# A minibinder against the DNA gyrase inhibitor of Cronobacter turicensis

The surface covered on this target, the DNA gyrase inhibitor of *Cronobacter turicensis*, comprised a largely hydrophobic helix face, an adjoining patch of aromatic and sulfur-containing side chains, and a mostly polar loop. A helical binder of 72 residues lay across all three. None of the binders here was made or assayed; their structures and binding outcomes were all computed.

Target sequence: MDYTIEHVLTRKIAGFHLVGPWEKTVPQGFEQLTLWVDNFHIQPQAWLAVYYDNPQQVAPEKLRADTVVEVPADFTLPENSVGVILTDLPGGQYAVARARVENHDFGTPWLAFFTRLHQDVRYQMAARPCFEIYLNDGKRDGYWEIDMYIPVQTSGE

Starting binder: SPYSPAEEQNILRLARVALREVYGDEPVDDLTDEEVIRMALPILKDILDAGGGGYPMQFVVQMYEKLLEMLQ

Predicted structure:
Amino acid sequence: MDYTIEHVLTRKIAGFHLVGPWEKTVPQGFEQLTLWVDNFHIQPQAWLAVYYDNPQQVAPEKLRADTVVEVPADFTLPENSVGVILTDLPGGQYAVARARVENHDFGTPWLAFFTRLHQDVRYQMAARPCFEIYLNDGKRDGYWEIDMYIPVQTSGE
Amino acid sequence: SPYSPAEEQNILRLARVALREVYGDEPVDDLTDEEVIRMALPILKDILDAGGGGYPMQFVVQMYEKLLEMLQ
């Protein structure tokens, strides 16, 4: 798995905060997000999933994630955007890798990416969330292309 | 085993993904399934102990637990 180290700008994001097992809540969160985007005619700059917890340390029923769209920095929520969050996704230094996902196998590229990055002694994971950006509509296309983001800091800093 | 043969083969395939990122393709192609399990477990443990968050870590936790059960 090849990756680049990038400085990423802070993004403005809007959508739904989820609590529970990610294999259940994230698909449901994208359903809610799609309805809100369609009903309020939102213009997404990107579609993202953001993951806030370490599942080794947090029970499945307490895991936090966001299903969100990127919006302009001056975006304000439409009236009656019930349950919708509007927040920042922190920028900074990230390892970034692109992958093609077939058969809903998001696990393979993420595992390869974590394993490869773990060998890179120049970097260690930072405390910010990991996230993924969807580059196409996998329901339409039969596969996903994604950019995967792992927050990093230079080792020894 | 609480896993079907298809589930076990998928776990072994994923363990080989991790091993190939560490050792390259050729060294891994010749490993037995038991060698794959025994070599992958410490790699996955190191990833889990490094910390960090997100969906991939839930996957790695599940994978680590499944590999441990397959040795027993």
């Amino acid at each position: 798995m090849d990756y680049t180290i990038e400085h990423v700008l802070t993004r403005k994001i809007a959508g739904f905060h989820l609590v529970g097992p990610w294999e259940k809540t994230v698909p449901q969160g994208f359903e809610q997000l799609t309805l809100w985007v369609d009903n309020f005619h939102i213009q997404p700059q990107a579609w993202l999933a953001v993951y806030y917890d370490n599942p080794q340390q947090v029970a499945p029923e307490k895991l936090r994630a966001d299903t969100v769209v990127e919006v302009p920095a001056d975006f304000t929520l439409p009236e009656n955007s019930v349950g919708v969050i509007l927040t920042d996704l922190p920028g900074g230094q990230y390892a970034v890798a692109r992958a093609r996902v077939e058969n809903h196998d998001f696990g393979t590229p993420w595992l390869a990416f974590f394993t490869r990055l773990h060998q890179d002694v120049r970097y260690q994971m930072a405390a910010r969330p990991c996230f993924e950006i969807y580059l196409n509509d996998g329901k339409r296309d039969g596969y996903w292309e994604i950019d995967m983001y792992i927050p990093v800091q230079t080792s020894g800093e | 085993s609480p896993y079907s043969p298809a589930e076990e083969q998928n776990i072994l395939r994923l363990a080989r993904v991790a091993l190939r990122e560490v050792y390259g393709d050729e060294p891994v192609d010749d490993l037995t399934d038991e060698e794959v399990i025994r070599m992958a477990l410490p790699i996955l443990k190191d990833i889990l102990d490094a910390g960090g968050g997100g969906y991939p870590m839930q996957f790695v936790v599940q994978m680590y637990e499944k590999l441990l059960e397959m040795l027993q």

At the start, the binder's first helix ran along target Thr108, Leu111 and Ala112, and its third reached target Phe114 and His118. A glycine-rich loop then led into the fourth helix, which touched target Trp22, Tyr51 and Trp110. All mutations were in the binder, and each mutant was built on and compared with the best design so far, the incumbent.

## The aromatic patch and the glycine loop

Valine 17 to serine with tyrosine 55 to valine was computed to be strongly negative for binding. Binder Val17 had rested on target Thr108 and Ala112, whereas serine found no lasting partner. Binder Val55 left target Trp22 and Tyr51 for Phe114, Cys130 and a backbone hydrogen bond with Asp53. Either smaller side chain may have buried too little nonpolar surface.

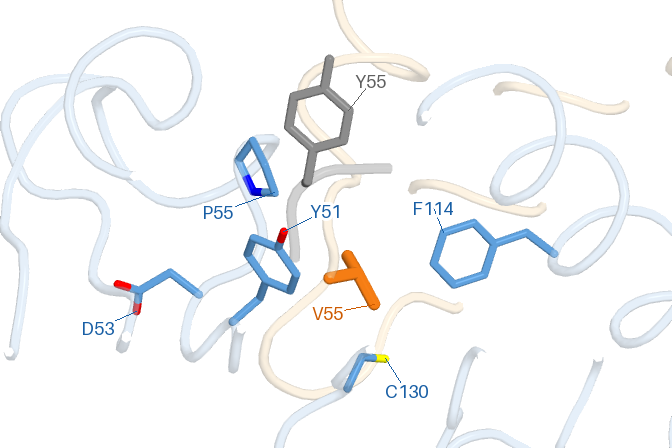
Tyrosine 55 to valine near target Tyr51, Asp53 and Phe114, with the old binder overlaid on the new pose (old side chain gray, new orange, target blue). In every panel, a dashed line is a polar contact in that particular model; the text goes by what most predictions agree on, which may be fewer bonds.

Aspartate 46 to asparagine, glycine 54 to tyrosine and phenylalanine 59 to isoleucine together worsened predicted binding. Binder Tyr54 spread over target Tyr51 to Asp53 and Arg128 to Cys130, but lacked glycine's backbone bond to Asp53. Binder Ile59 kept target Gly107 and lost Leu111, while binder Asn46 only grazed target His118. The added surface apparently did not repay these losses.

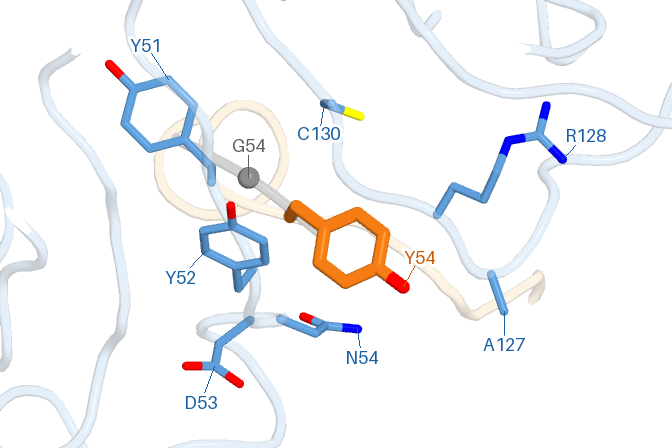
Glycine 54 to tyrosine beside target Tyr51, Asp53, Arg128 and Cys130.

With leucine 14 to histidine, aspartate 49 to histidine and methionine 57 to tryptophan, the binder was predicted to associate about as readily as the incumbent, which stayed. Binder His14 hydrogen-bonded to target Asp105 and Thr108, binder Trp57 added target Asn54 and Met125, and position 49 remained peripheral. Packing lost elsewhere, at target Leu111 and Gln119, may have offset the additions.

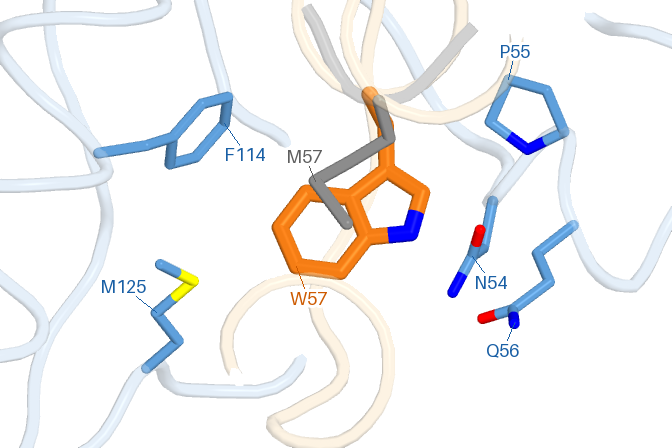
Methionine 57 to tryptophan among target Asn54, Pro55, Phe114 and Met125.

Alanine 6 to glutamate, glycine 52 to phenylalanine and phenylalanine 59 to tyrosine weakened modelled affinity. Position 6 lay outside the interface. Binder Phe52 kept the backbone bond to target Asn54 and reached Phe114, Met125 and Ile150. Binder Tyr59, however, exchanged target Leu111 for Phe106, and binder Met57 lost target Phe114, suggesting that the extra bulk displaced existing packing.

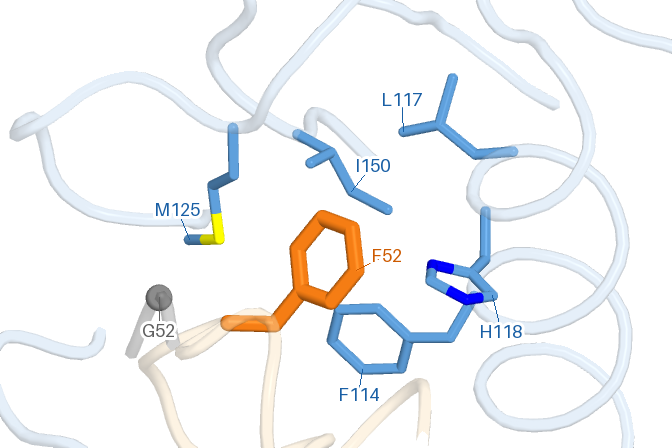
Glycine 52 to phenylalanine near target Phe114, Met125 and Ile150.

For leucine 48 to threonine with proline 56 to leucine, the predicted result was a loss of binding relative to the incumbent. Binder Thr48 scarcely reached target Gln56, where leucine had packed. Binder Leu56 retained target Trp110 and Phe114 and added Leu111, but binder Ala18 and Met57 each lost a contact there. Proline often suits the start of a helix, so its rigidity may have been missed.

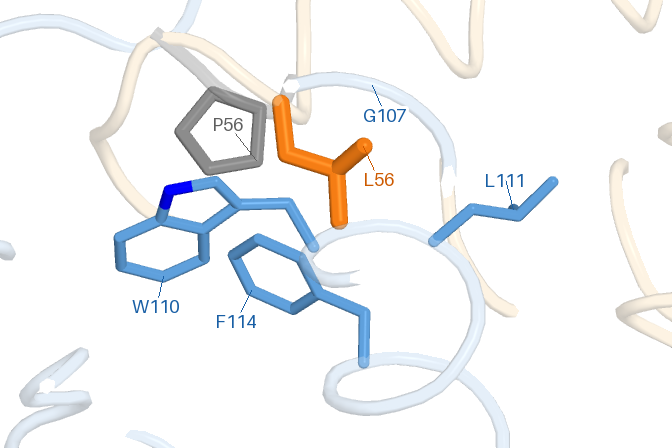
Proline 56 to leucine beside target Trp110, Leu111 and Phe114.

The complex bearing glutamine 9 to glutamate and proline 56 to alanine was expected to be looser than the incumbent's. Position 9 had no stable contact in either form. Binder Ala56 kept target Trp110 but exchanged Phe114 for Gly107. Both larger and smaller replacements had now appeared in poorer mutants, which pointed to proline's particular shape, although neither mutation came alone.

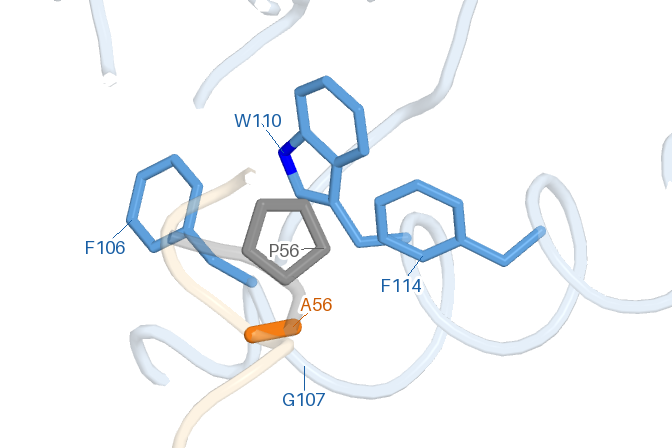
Proline 56 to alanine beside target Gly107, Trp110 and Phe114.

## Along the target's helix face

Alanine 18 to valine, aspartate 30 to lysine and leucine 48 to methionine were computed to be strongly positive for binding, and all three entered the incumbent. Binder Val18 met target Leu111, as alanine had, and binder Leu14 now joined it, while binder Tyr55 gained target Trp110. Neither Lys30 nor Met48 of the binder held a steady contact. Valine's extra methyl groups plausibly filled space around target Leu111, but their contribution was not isolated.

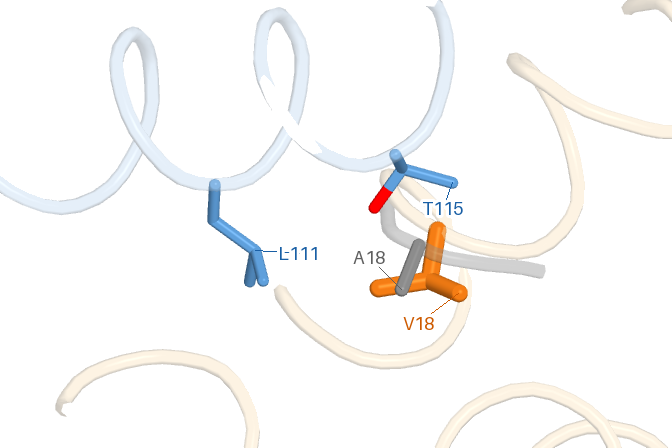
Alanine 18 to valine with target Leu111 and Thr115.

Leucine 14 to asparagine, glutamate 21 to glutamine and isoleucine 47 to valine greatly worsened predicted binding. Binder Asn14 replaced packing against target Thr108 and Leu111 with a hydrogen bond to Thr108. The binder's neutral Gln21 could not keep the salt bridge to target Arg116, and its shorter Val47 no longer reached target Phe114. Lost charge pairing and lost hydrophobic cover could both have contributed.

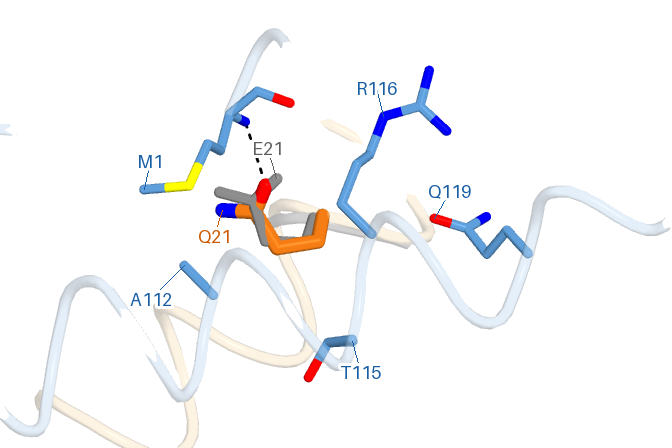
Glutamate 21 to glutamine among target Met1, Ala112, Thr115 and Arg116.

The mutant carrying leucine 14 to arginine, tyrosine 55 to methionine and glutamine 58 to serine was predicted to associate less readily than the incumbent. Binder Arg14 formed a salt bridge with target Asp105 but gave up Leu111. Binder Met55 held target Trp22 and Tyr51 while losing Trp110 and Cys130, and binder Ser58 kept glutamine's partners. The new charge pair seemingly could not compensate for thinner packing.

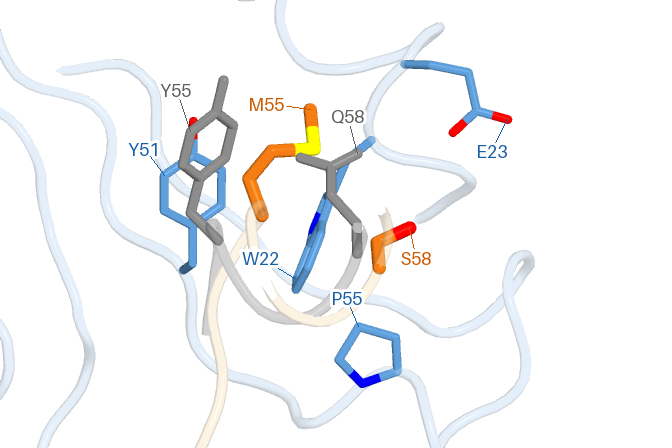
Tyrosine 55 to methionine and glutamine 58 to serine near target Trp22, Tyr51 and Pro55, with the old binder overlaid on the new pose.

For isoleucine 47 to methionine with glycine 53 to asparagine, predicted binding was on a par with the incumbent's, and the pair was not adopted. Binder Met47 covered target Thr115 as well as Phe114 and His118, and binder Asn53 hydrogen-bonded to the backbone of target Ala127. Meanwhile binder Phe59 lost target Leu111, perhaps cancelling any benefit.

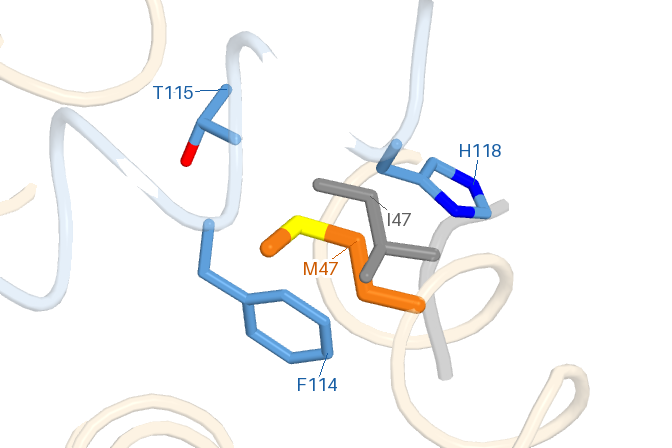
Isoleucine 47 to methionine beside target Phe114, Thr115 and His118.

The complex with leucine 14 to isoleucine and valine 61 to alanine was expected to be tighter, and both mutations were carried forward. Binder Ile14 only brushed target Thr108 and Leu111, where leucine had packed, and binder Ala61 still met target Gln56. Binder Val60 gained target Leu111, hinting at a small resettling, but the contacts did not clearly explain the gain.

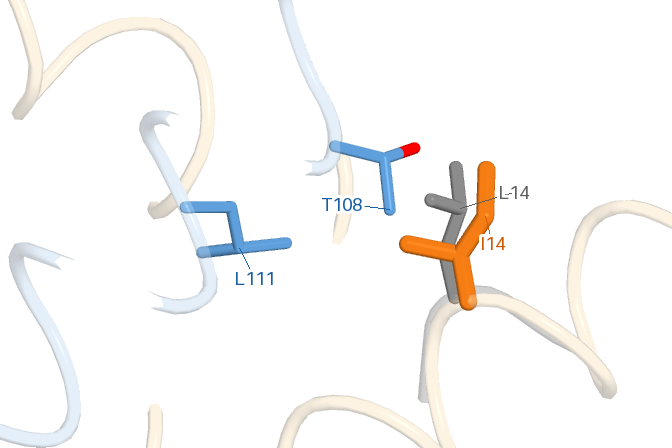
Leucine 14 to isoleucine with target Thr108 and Leu111.

## Around the start of the binder's fourth helix

Valine 17 to glutamate, tyrosine 55 to methionine and valine 60 to isoleucine were computed to be strongly negative for binding. Binder Glu17 lost target Ala112 and hardly met Thr108; like serine earlier, it probably suited this site poorly because polar groups are costly to remove from water. Binder Met55 again gave up target Trp110 and Cys130, while binder Ile60 retained target Leu111 and Phe114.

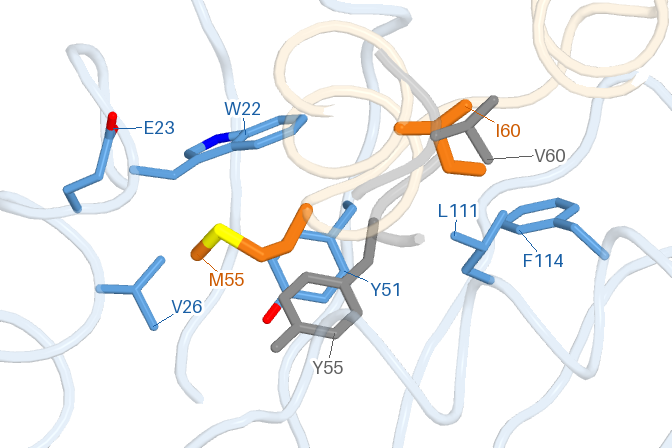
Tyrosine 55 to methionine and valine 60 to isoleucine near target Trp22, Tyr51, Leu111 and Phe114, with the old binder overlaid on the new pose.

Tyrosine 55 to isoleucine, phenylalanine 59 to threonine and valine 60 to isoleucine sharply worsened predicted binding. The binder shifted on the target. Its Thr59 kept none of phenylalanine's contacts with target Gly107, Trp110 and Leu111, its Ile55 touched only target Phe114, and its Ile60 only target Leu111. Removing two rings at once may have unseated the helix.

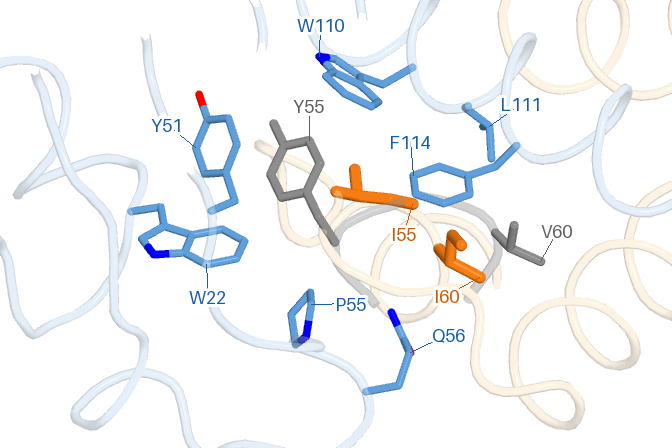
Tyrosine 55 to isoleucine and valine 60 to isoleucine among target Trp22, Tyr51, Trp110, Leu111 and Phe114.

With aspartate 46 to serine, glycine 54 to histidine and phenylalanine 59 to valine, the binder was predicted to associate far less readily. Binder Ser46 preserved a hydrogen bond to target His118. Binder His54 lay against target Met125, Pro129 and Cys130 and bonded to the nearby backbone, but binder Tyr55 lost target Cys130 and binder Val59 fell short of target Trp110. A larger residue 54 had again accompanied a smaller residue 59, so their effects could not be separated.

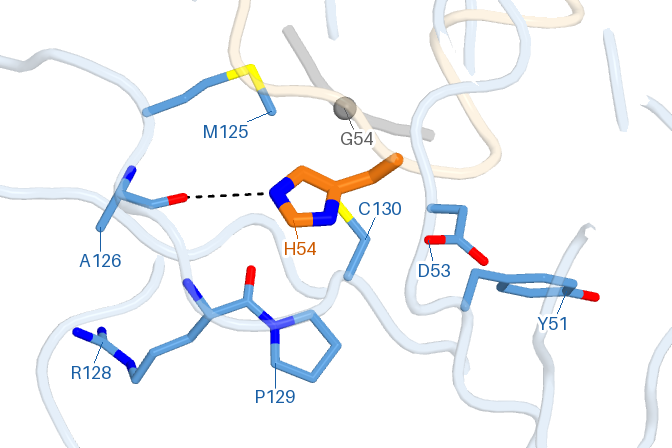
Glycine 54 to histidine near target Met125, Arg128, Pro129 and Cys130.

Isoleucine 47 to methionine, glycine 53 to asparagine and tyrosine 55 to proline slightly improved modelled affinity, and this mutant became the incumbent. Binder Met47 kept isoleucine's partners. Binder Pro55 held target Tyr51 and Trp110 but released Trp22 and Cys130. Where glycine had made only glancing contacts, binder Asn53 packed against target Tyr52 and Asp53 and bonded to the backbones of Asn54, Ala127 and Arg128. Binder Pro56 also gained target Met125 and Cys130. The first two mutations had been neutral in an earlier incumbent, so proline may have helped by shaping the loop.

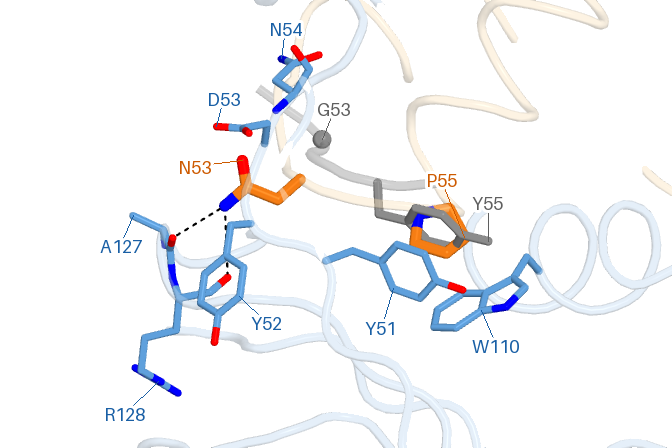
Tyrosine 55 to proline and glycine 53 to asparagine among target Tyr51, Asn54, Trp110, Ala127 and Arg128.

## The charged edges

For glutamate 21 to arginine, asparagine 53 to glycine and glutamine 58 to glutamate, the predicted result was weaker binding. Binder Arg21 still lay against target Arg116, but without a salt bridge. Binder Glu58 put a negative charge beside target Glu23, where glutamine had hydrogen-bonded, and binder Gly53 lacked asparagine's bonds to the target backbone. Repulsion at either edge and a less anchored loop were all plausible causes.

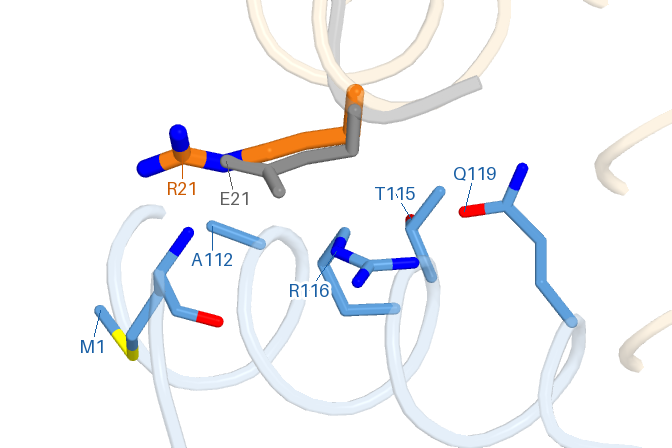
Glutamate 21 to arginine among target Met1, Ala112, Thr115 and Arg116.

The complex bearing glutamate 21 to tyrosine, aspartate 46 to asparagine and methionine 47 to tryptophan was expected to be much looser. Binder Tyr21 kept most of glutamate's contacts but not the salt bridge to target Arg116. Binder Trp47 added a hydrogen bond to target His118, which binder residue 46 no longer touched. Binder Val17 and Val18 lost target Thr108 and Leu111 respectively, suggesting that the bulky rings pushed the first helix away.

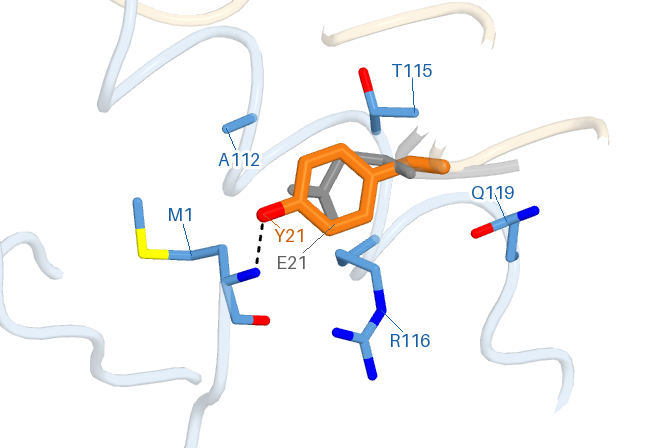
Glutamate 21 to tyrosine among target Met1, Thr115, Arg116 and Gln119.

## The interface as a whole

The best design overall was predicted to bind far better than the start, with a confidently modelled interface. It carried Ile14, Val18, Lys30, Met47, Met48, Asn53, Pro55 and Ala61.

Final binder: SPYSPAEEQNILRIARVVLREVYGDEPVDKLTDEEVIRMALPILKDMMDAGGNGPPMQFVAQMYEKLLEMLQ

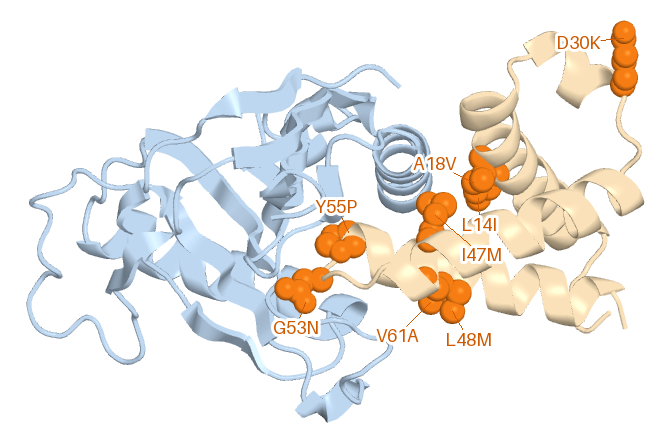
The whole final complex, with the target pale blue, the binder pale orange and the side chains that differ from the start as orange spheres.

Because mutations came in groups, each positional preference was an inference. Along the target's helix, the predictions favored compact hydrophobic side chains at binder positions 17 and 18, glutamate at 21 to pair with target Arg116, and isoleucine or methionine at 47 to span target Phe114 and His118. In the binder's fourth helix they favored proline at 56 and phenylalanine at 59, which between them covered target Trp110, Leu111 and Phe114. Binder position 55 did best reaching target Tyr51 and Trp110, either as tyrosine or as proline alongside a backbone-bonding asparagine at 53, with glycine retained at 52 and 54.

The predictions went against mutants with polar residues at binder position 17, no negative charge at 21, an acid facing target Glu23, rings at binder positions 52 or 54, or a smaller side chain at 59. New contacts generally brought no predicted benefit when they came at the expense of existing packing on target Leu111 and Phe114.